# Design review: a nanobody against the Ost6 thioredoxin domain

The target is the thioredoxin domain of dolichyl-diphosphooligosaccharide--protein glycosyltransferase subunit OST6 from Saccharomyces cerevisiae.

Target sequence: QLKDDTGVITVTADNYPLLSRGVPGYFNILYITMRGTNSNGMSCQLCHDFEKTYHAVADVIRSQAPQSLNLFFTVDVNEVPQLVKDLKLQNVPHLVVYPPAESNKQSQFEWKTSPFYQYSLVPENAEN

Starting nanobody (VHH), numbered sequentially along the chain: EVQLLESGGGEVQPGGSLRLSCAASGFTISTYYMSWYRQAPGKQREWVSIIETSGDTNYAESVKGRFTISRDNAKNTLYLQMSSLRAEDTAVYYCARHPNYGGVSLTGDDADYWGQGTLVTVKP

Structure prediction before any mutation:
């Protein structure tokens, strides 16, 4: 697996089929971001701002809780459009968390079909 | 209440120019991503241009180099300067506001408010 200096694994179109099988005994944590723009020319500033926070958290967990069973991934939706389709994503950024699979889900765990938690990373209330 | 009021449409000869305006009320235009869209008769609505809260702009390839989006924050008004107009630019042009939740839609059209549109006709 390809980890950067903070222990975060970059998902690419090439490695997505393998990585999307997941690791059932670990929290699989996906930061879903967009580099570049969407089809309406919009760039995602929040995605860029939060990515720094995400890597900092991964680095702290790697250094201060090395026995924890966490895998941190980043996925750029422009690089891996199949993920958008597989998880039915409608916006960015998101944090997607797959808890460690219990023994009763071990044979069926994969990102596409397994239950996950999705957390919005949008800051406070929209202006009226 | 949020309102977007387009104006400036009309008939123009090929190669001509028009400036569209979108007067906004009920919100501060500079705090939202703002866009122009257009819809030709019998066609799906298509994105034309966007100006982001930062002031950065982007354009559909079909209009790049010919159209310029801008805003006047003091007048709370969005503009689309159109030049070198072609018959294919004939459409109803709409001003649109995008939600400012911090995120970006992947589904293409997330606009929460639209104007009524202004017709631009480029004579053949």
């Amino acid at each position: 697996q390809l980890k950067d200096d903070t222990g975060v694994i970059t998902v690419t179109a090439d490695n997505y089929p393998l990585l999307s099988r997941g690791v059932p005994g670990y929290f699989n944590i996906l930061y879903i971001t967009m580099r570049g723009t969407n089809s309406n020319g919009m760039s995602c500033q929040l995605c860029h701002d939060f990515e720094k926070t995400y890597h900092a958290v991964a680095d702290v967990i790697r250094s201060q809780a090395p026995q924890s069973l966490n895998l941190f991934f980043t996925v750029d939706v422009n690089e891996v459009p199949q993920l958008v389709k597989d998880l039915k994503l409608q916006n960015v950024p998101h944090l997607v968390v797959y808890p460690p699979a219990e023994s009763n889900k071990q044979s069926q765990f994969e990102w596409k079909t397994s239950p996950f938690y999705q957390y919005s990373l949008v800051p406070e209330n929209a202006e009226n | 209440e949020v309102q977007l009021l387009e104006s400036g449409g009309g008939e123009v000869q090929p190669g001509g120019s028009l400036r569209l305006s979108c007067a906004a009320s009920g919100f501060t235009i500079s705090t939202y991503y703002m866009s122009w869209y257009r819809q030709a008769p019998g066609k799906q609505r298509e994105w034309v241009s966007i100006i982001e809260t930062s002031g950065d702009t982007n354009y559909a390839e079909s209009v790049k180099g010919r159209f310029t989006i801008s805003r006047d924050n003091a007048k709370n008004t969005l503009y689309l300067q159109m030049s070198s107009l072609r018959a294919e630019d004939t459409a109803v042009y709409y001003c649109a506001r995008h939600p400012n939740y911090g995120g970006v839609s992947l589904t293409g059209d997330d606009a929460d408010y639209w104007g009524q549109g202004t017709l631009v006709t480029v004579k053949p």

All structures and effects described here come from computation, not from experiment.

## CDR2 and CDR3 at the target's Met42 and Gln90 loops

Trial 1 combines E52Y, H98M, V104M and G108T, and ranks far lower than the starting design, which is the initial reference. In CDR3, Met104 extends valine's packing to target Met42 and Val92, Met98 stays against Met42, and Thr108 finds no stable partner. In CDR2, Tyr52 trades glutamate's hydrogen bonds with target Ser43 for bonding to the Gly41 backbone. Binder Tyr33 and Tyr37 also lose hydrogen bonds to this loop, so its polar fit may be disturbed.

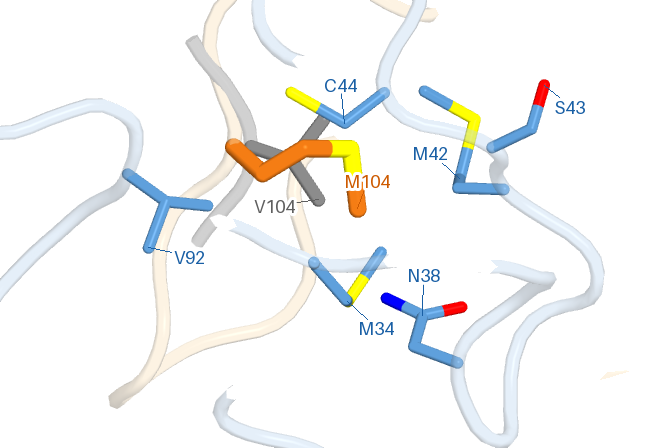
V104M among target Met34, Met42, Cys44 and Val92, with the old side chain in gray, the new one in orange and target residues in blue. Dashes in these pictures mark polar contacts in a single prediction; a bond that most other predictions lack is treated as absent in the text.

Trial 2 makes T107V alone and is predicted to be neutral, leaving the reference unchanged. Valine rests against target Gln90 as the similarly shaped threonine does, which suggests that the hydroxyl is dispensable.

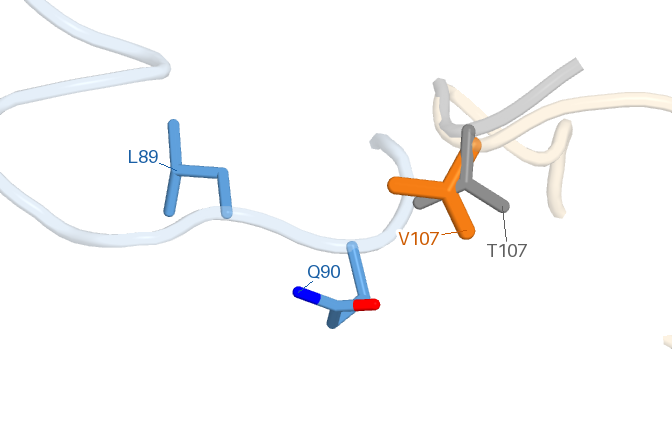
T107V beside target Leu89 and Gln90.

Trial 3 introduces S105R, T107V, D110N and A111V in CDR3, and predicted affinity increases slightly. Asn110 settles against target Met42, which aspartate only grazes, perhaps because a neutral amide is easier to place beside a nonpolar side chain. Position 105 loses its backbone hydrogen bond to target Asn38, while binder Asp109 gains one to target Asn40. Val107 only brushes target Gln90, and Val111 makes no lasting contact. All four substitutions enter the reference, with no single one to credit.

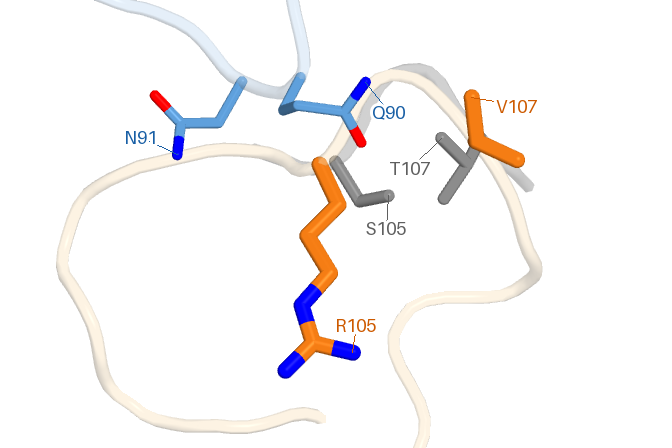
S105R and T107V near target Gln90 and Asn91.

Trial 4 pairs E52N with H98M and is predicted to diminish binding. The shorter Asn52 gives up the hydrogen bonds to target Ser43, while Met98 preserves histidine's contact with target Met42. Framework Tyr37 and Trp47 also stop hydrogen bonding to target Asn40, so the cost may lie in a looser hold on the whole loop.

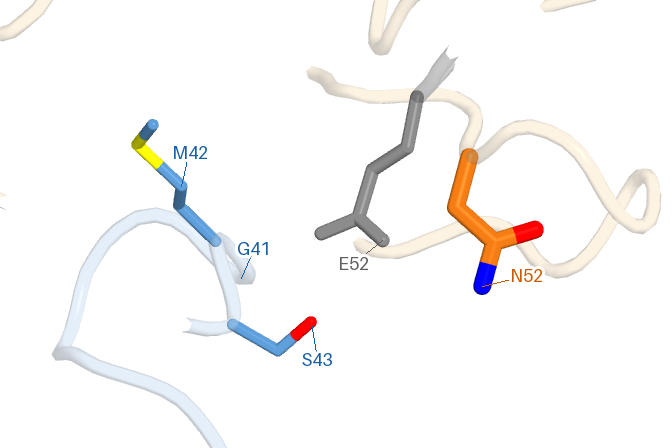
E52N beside target Gly41, Met42 and Ser43.

Trial 5, with G26Q, E52S, Y101N and G102Y, is far inferior by the score. Ser52 loses touch with target Ser43, and binder Asn58 separates from target Gly41, plausibly weakening CDR2's hold. The other substitutions add little contact: Gln26 is off the interface, Asn101 still meets target Val122, and Tyr102 merely skims target Cys44 to Leu46 and Ala126.

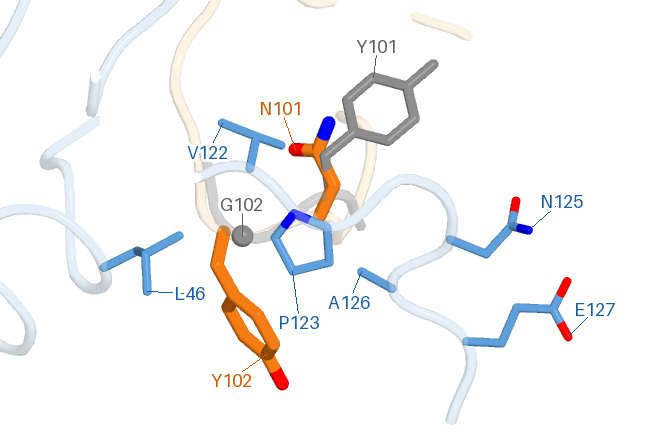
Y101N and G102Y near target Leu46, Val122 and Ala126.

Trial 6 tests E52L alone and ranks about level with the reference, so it is not carried forward. Leucine cannot reproduce glutamate's hydrogen bonds to target Ser43, but binder Tyr33 picks up a bond to that serine's side chain. This may compensate, and the glutamate evidently is not essential.

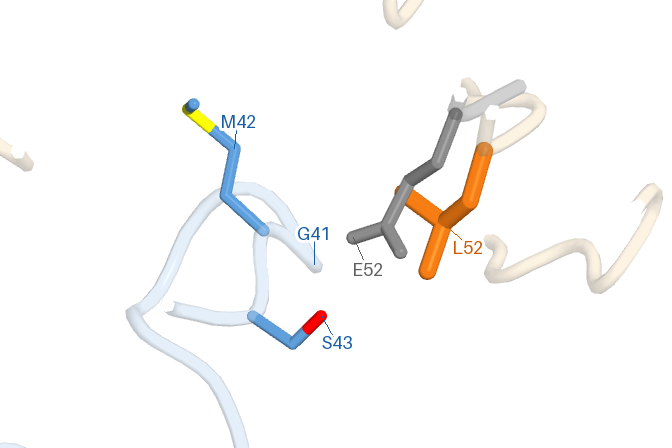
E52L next to target Gly41, Met42 and Ser43.

## CDR1 and CDR3 between target Met42 and Val122

Trial 7 applies Y33T, N100T, V107G and D109H, and predicted affinity decreases. In CDR1, Tyr33 lies against target Met42 and hydrogen bonds to the Ser43 backbone, and the short threonine does neither. Gly107 leaves target Gln90, His109 lacks the backbone bond to target Asn40, and position 100 remains without a partner. Losing the aromatic ring is a plausible cause, though it is not isolated.

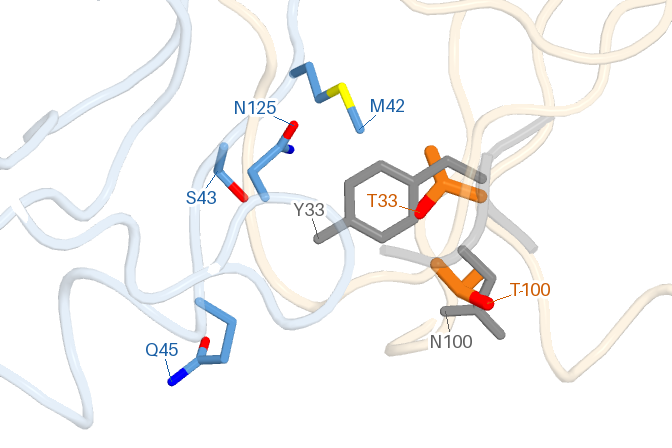
Y33T and N100T with target Met42, Ser43, Gln45 and Asn125.

Trial 8 makes P99S, N100G, Y101N and V104A, and is predicted to be deleterious. Ala104 retains the backbone pairing with target Val92 but no longer reaches Met34, suggesting that valine's extra bulk is useful. Ser99 and Asn101 approach target Asn125, and binder Gly102 gains a backbone bond to target Leu46, apparently without making up the difference.

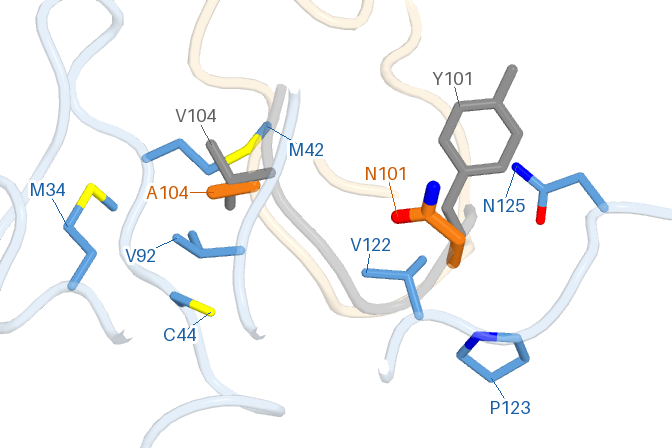
V104A and Y101N with target Met34, Cys44, Val92, Val122 and Asn125.

Trial 9 pairs P99K with Y101D and is predicted to boost binding, so both join the reference. Their own contacts do not explain this: Lys99, like proline, has no regular partner, and Asp101 meets target Val122 as tyrosine does. Farther along, binder Val107 now lies against target Gln90 and pairs with its backbone. Removing proline's constraint or changing the charges may let CDR3 sit differently.

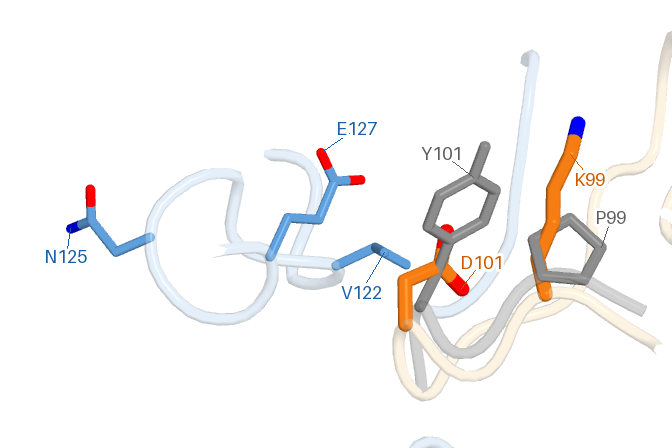
Y101D and P99K near target Val122, Asn125 and Glu127.

## The target's Val77 to Val92 patch and the Ser43 edge

Trial 10 combines E52I with L106Y and ranks far lower. No reliable bound structure emerges, so the new contacts are unknown. In the reference, Leu106 nestles among target Val77, Val84, Leu89 and Val92 and pairs with the Gln90 backbone. A larger, hydroxyl-bearing ring may fit this aliphatic patch poorly, although E52I could contribute.

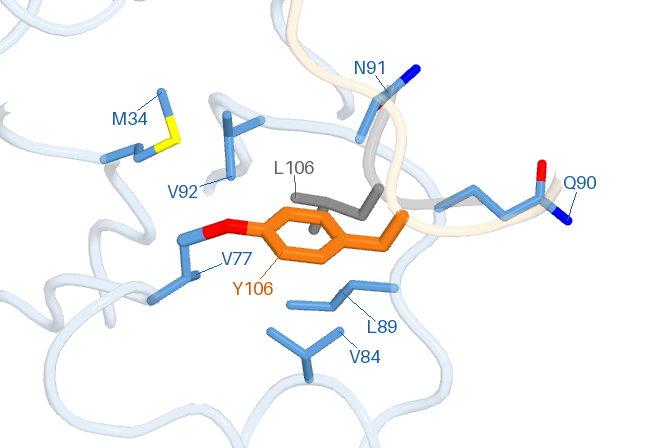
L106Y with target Val77, Val84, Leu89 and Val92.

Trial 11 makes E52L alone on the current reference and is superior by the score, so Leu52 is carried forward. As in trial 6, leucine only grazes target Gly41 and Ser43, and binder Tyr33 takes over bonding to the serine's side chain. This may spare the cost of stripping water from a glutamate. Since the same substitution is neutral before P99K and Y101D, its benefit appears to depend on the CDR3 background.

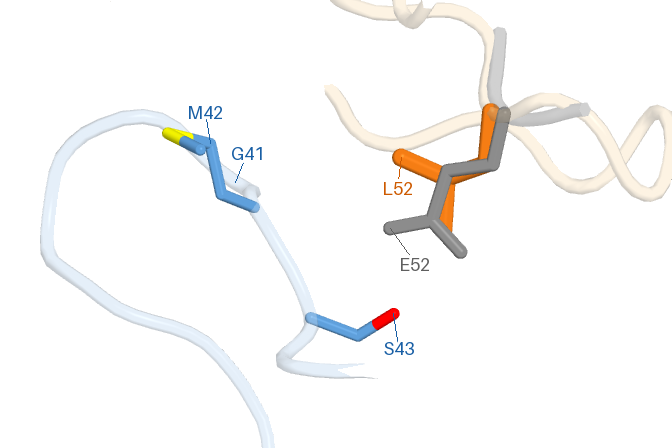
E52L alongside target Gly41, Met42 and Ser43.

Trial 12 introduces L52E, D101N, N110D and V111A, and predicted affinity decreases sharply. Glu52 recovers its bonds to target Ser43 while binder Tyr33 loses its own. Asp110 eases away from target Met42, and binder Val107 no longer pairs with the target Gln90 backbone. Asn101 adds a bond to the target Pro123 backbone, yet undoing three earlier substitutions together seems to outweigh it.

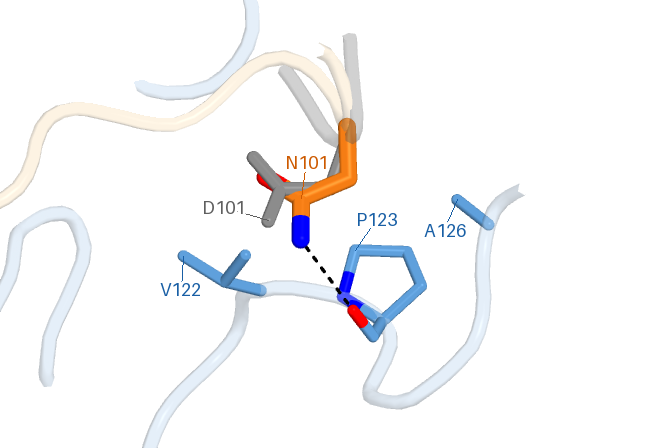
D101N beside target Val122, Pro123 and Ala126.

Trial 13, with L52Q, G103I, L106Y and N110K, is predicted to be strongly deleterious. The complex again cannot be modelled with confidence. Tyr106 is shared with trial 10, which strengthens the suspicion that the target's aliphatic patch cannot accommodate it, though neither trial separates it from its companions.

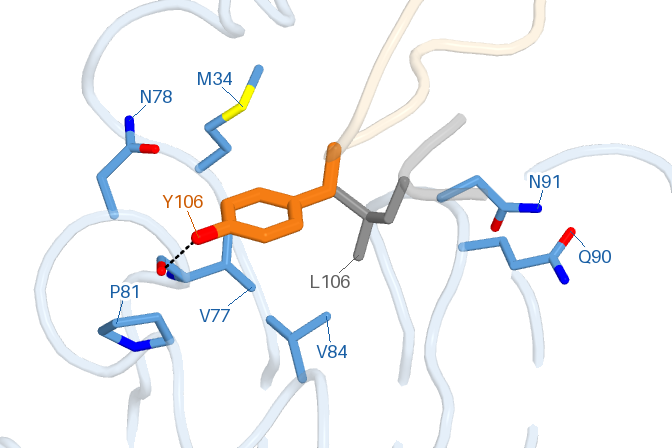
L106Y with target Met34, Val77, Pro81 and Val84.

## CDR3 along target Leu46 and Val122, and the flanking loops

Trial 14 pairs D101N with R105S and is predicted to be neutral, so the reference stands. Asn101 keeps the contact with target Val122, and Ser105, like arginine, only brushes target Gln90 and Asn91. The two charges seem dispensable when removed together. Binder Val107 also loses its backbone bond to Gln90 at no evident net cost.

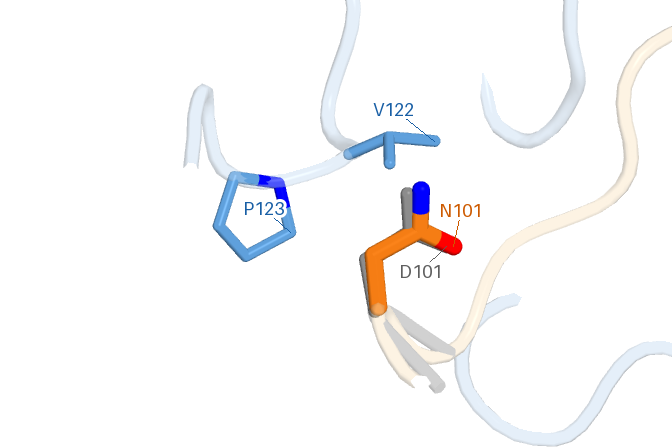
D101N next to target Val122 and Pro123.

Trial 15 makes Y33F, L52E, G103Y and V104I, and is comparable to the reference by the score, so none is retained. Tyr103 turns glycine's faint contacts into packing against target Leu46, Pro93 and Leu121, with hydrogen bonds to the Leu121 and Val122 backbones. Ile104 adds packing against target Val92. Meanwhile, Glu52 replaces position 33 in bonding to target Ser43, and binder Asp101 and Gly102 lose their holds on target Val122 and Leu46. Gains and losses may cancel.

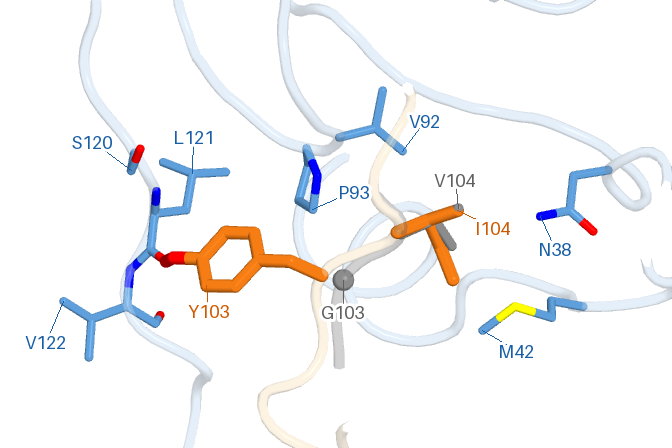
V104I and G103Y among target Met42, Val92, Pro93, Leu121 and Val122.

Trial 16 applies K99A, D101N, G103A and R105S, and ranks far lower. Comparison with trial 14 points to K99A, G103A or both. Ala103 presses against target Val122, while binder Gly102 loses its bond to target Leu46 and binder Val104 leaves target Met42. Glycine may permit a useful loop shape, but tyrosine is tolerated there in trial 15, so size alone is no explanation. Lys99 could also matter indirectly.

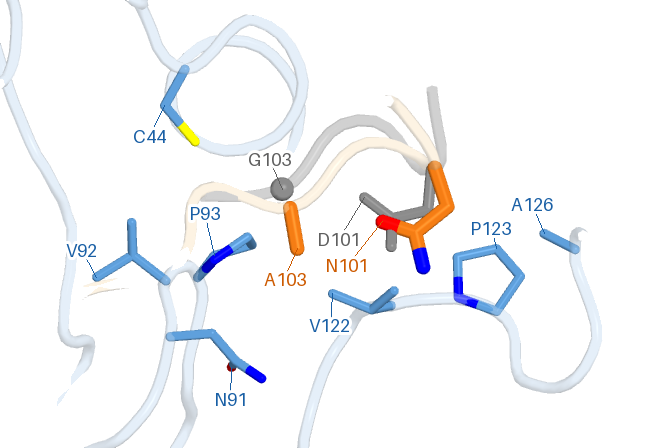
G103A and D101N near target Cys44, Val92, Pro93 and Val122.

Trial 17 combines N58Q with D101V and is predicted to diminish binding greatly. The longer Gln58 still touches target Gly41 but loses the hydrogen bond to its backbone, and Val101 shifts from target Val122 to Ala126. Binder Tyr33, Tyr37 and Gly102 also lose bonds along target Asn40 to Leu46. A new salt bridge from binder Arg105 to target Glu127 apparently cannot offset these losses.

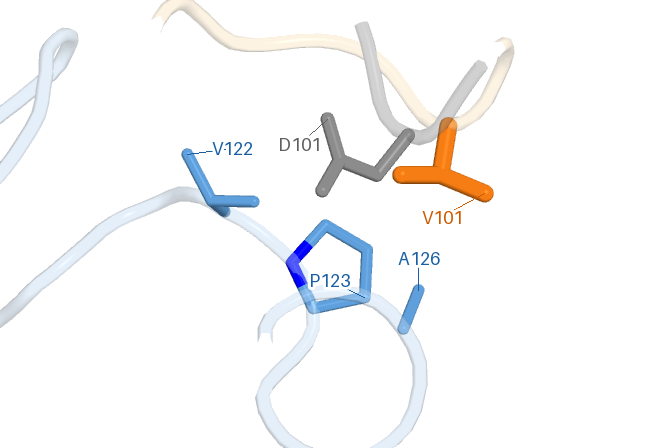
D101V with target Val122, Pro123 and Ala126.

Trial 18 introduces D101F, G102W, G103L and L106I, and is far inferior by the score. Ile106 keeps all of leucine's partners, so suspicion falls more on the bulky run before it. Phe101 leaves target Val122, which Trp102 and Leu103 now touch, and position 102 loses its backbone bond to target Leu46. Binder Val104 also parts from target Met34, consistent with a displaced loop.

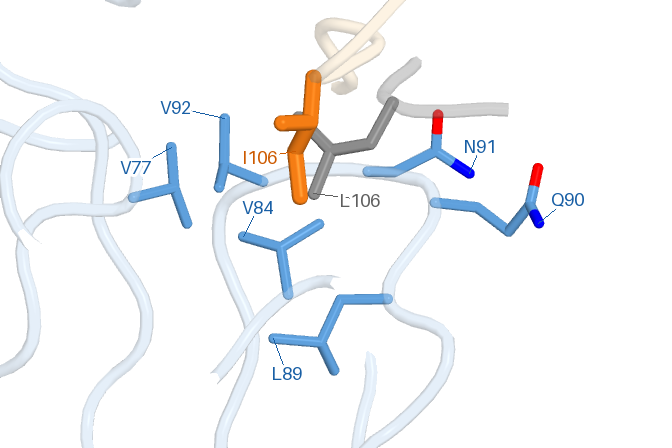
L106I among target Val77, Val84, Leu89 and Val92.

Trial 19 pairs N100G with D101N, and predicted affinity decreases. Asn101 drifts off target Val122, Gly100 only skims target Asn125, and binder Val104 loses contact with target Met42. Because D101N is tolerated in trial 14, albeit alongside R105S, N100G is the likelier cause. Asn100 has no stable target partner, so glycine may act by making the loop too flexible.

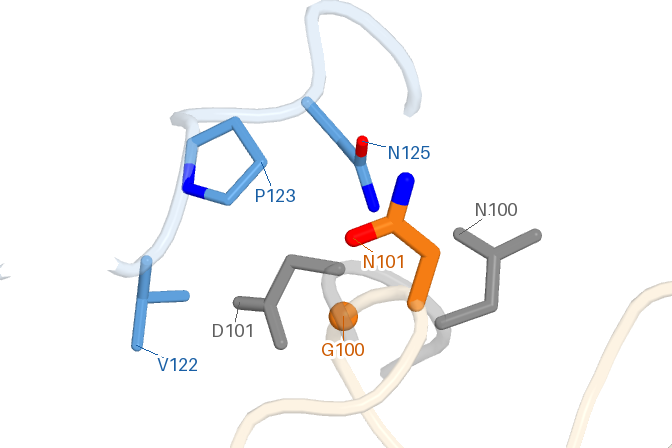
D101N and N100G near target Val122, Pro123 and Asn125.

## The whole interface

The best design overall is the reference from trial 11, which ranks far higher than the start and carries E52L, P99K, Y101D, S105R, T107V, D110N and A111V.

Final sequence: EVQLLESGGGEVQPGGSLRLSCAASGFTISTYYMSWYRQAPGKQREWVSIILTSGDTNYAESVKGRFTISRDNAKNTLYLQMSSLRAEDTAVYYCARHKNDGGVRLVGDNVDYWGQGTLVTVKP

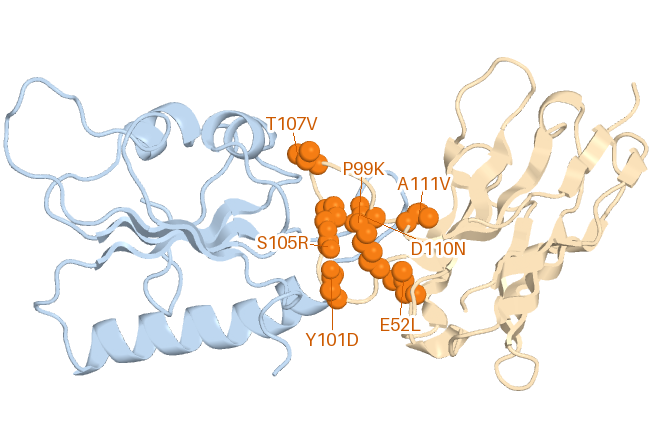
The final complex, with the target in pale blue, the binder in pale orange and the side chains that differ from the start as orange spheres.

The predictions favor a CDR3 that combines aliphatic packing with backbone hydrogen bonds. Binder Leu106 occupies the patch formed by target Val77, Val84, Leu89 and Val92, while binder Val104 covers target Met34, Met42 and Cys44. Their backbones pair with target Gln90 and Val92, respectively. Medium-sized nonpolar side chains appear to suit both positions, supported by binder Val107 at target Gln90 and binder Gly102 at the target Leu46 backbone.

Around the target's Asn40 to Ser43 loop, they favor keeping the binder's Tyr37, Trp47 and Asn58 for hydrogen bonds, and surrounding target Met42 with an aromatic residue at 33, Ile50, His98 and a neutral Asn110. Leucine at 52 is predicted to be beneficial once Lys99 and Asp101 are present, and it is the only gain traced to a single substitution.

The predictions argue against tyrosine at 106, small side chains at 33 or 104, glutamine at 58, glycine at 100 and a bulky run across 101 to 103, although each warning comes from combined substitutions. New contacts with target Asn125 to Asn128 repeatedly appear in lower-ranking designs, and they seem a poor trade for a secure hold on the Met42 loop and the aliphatic patch.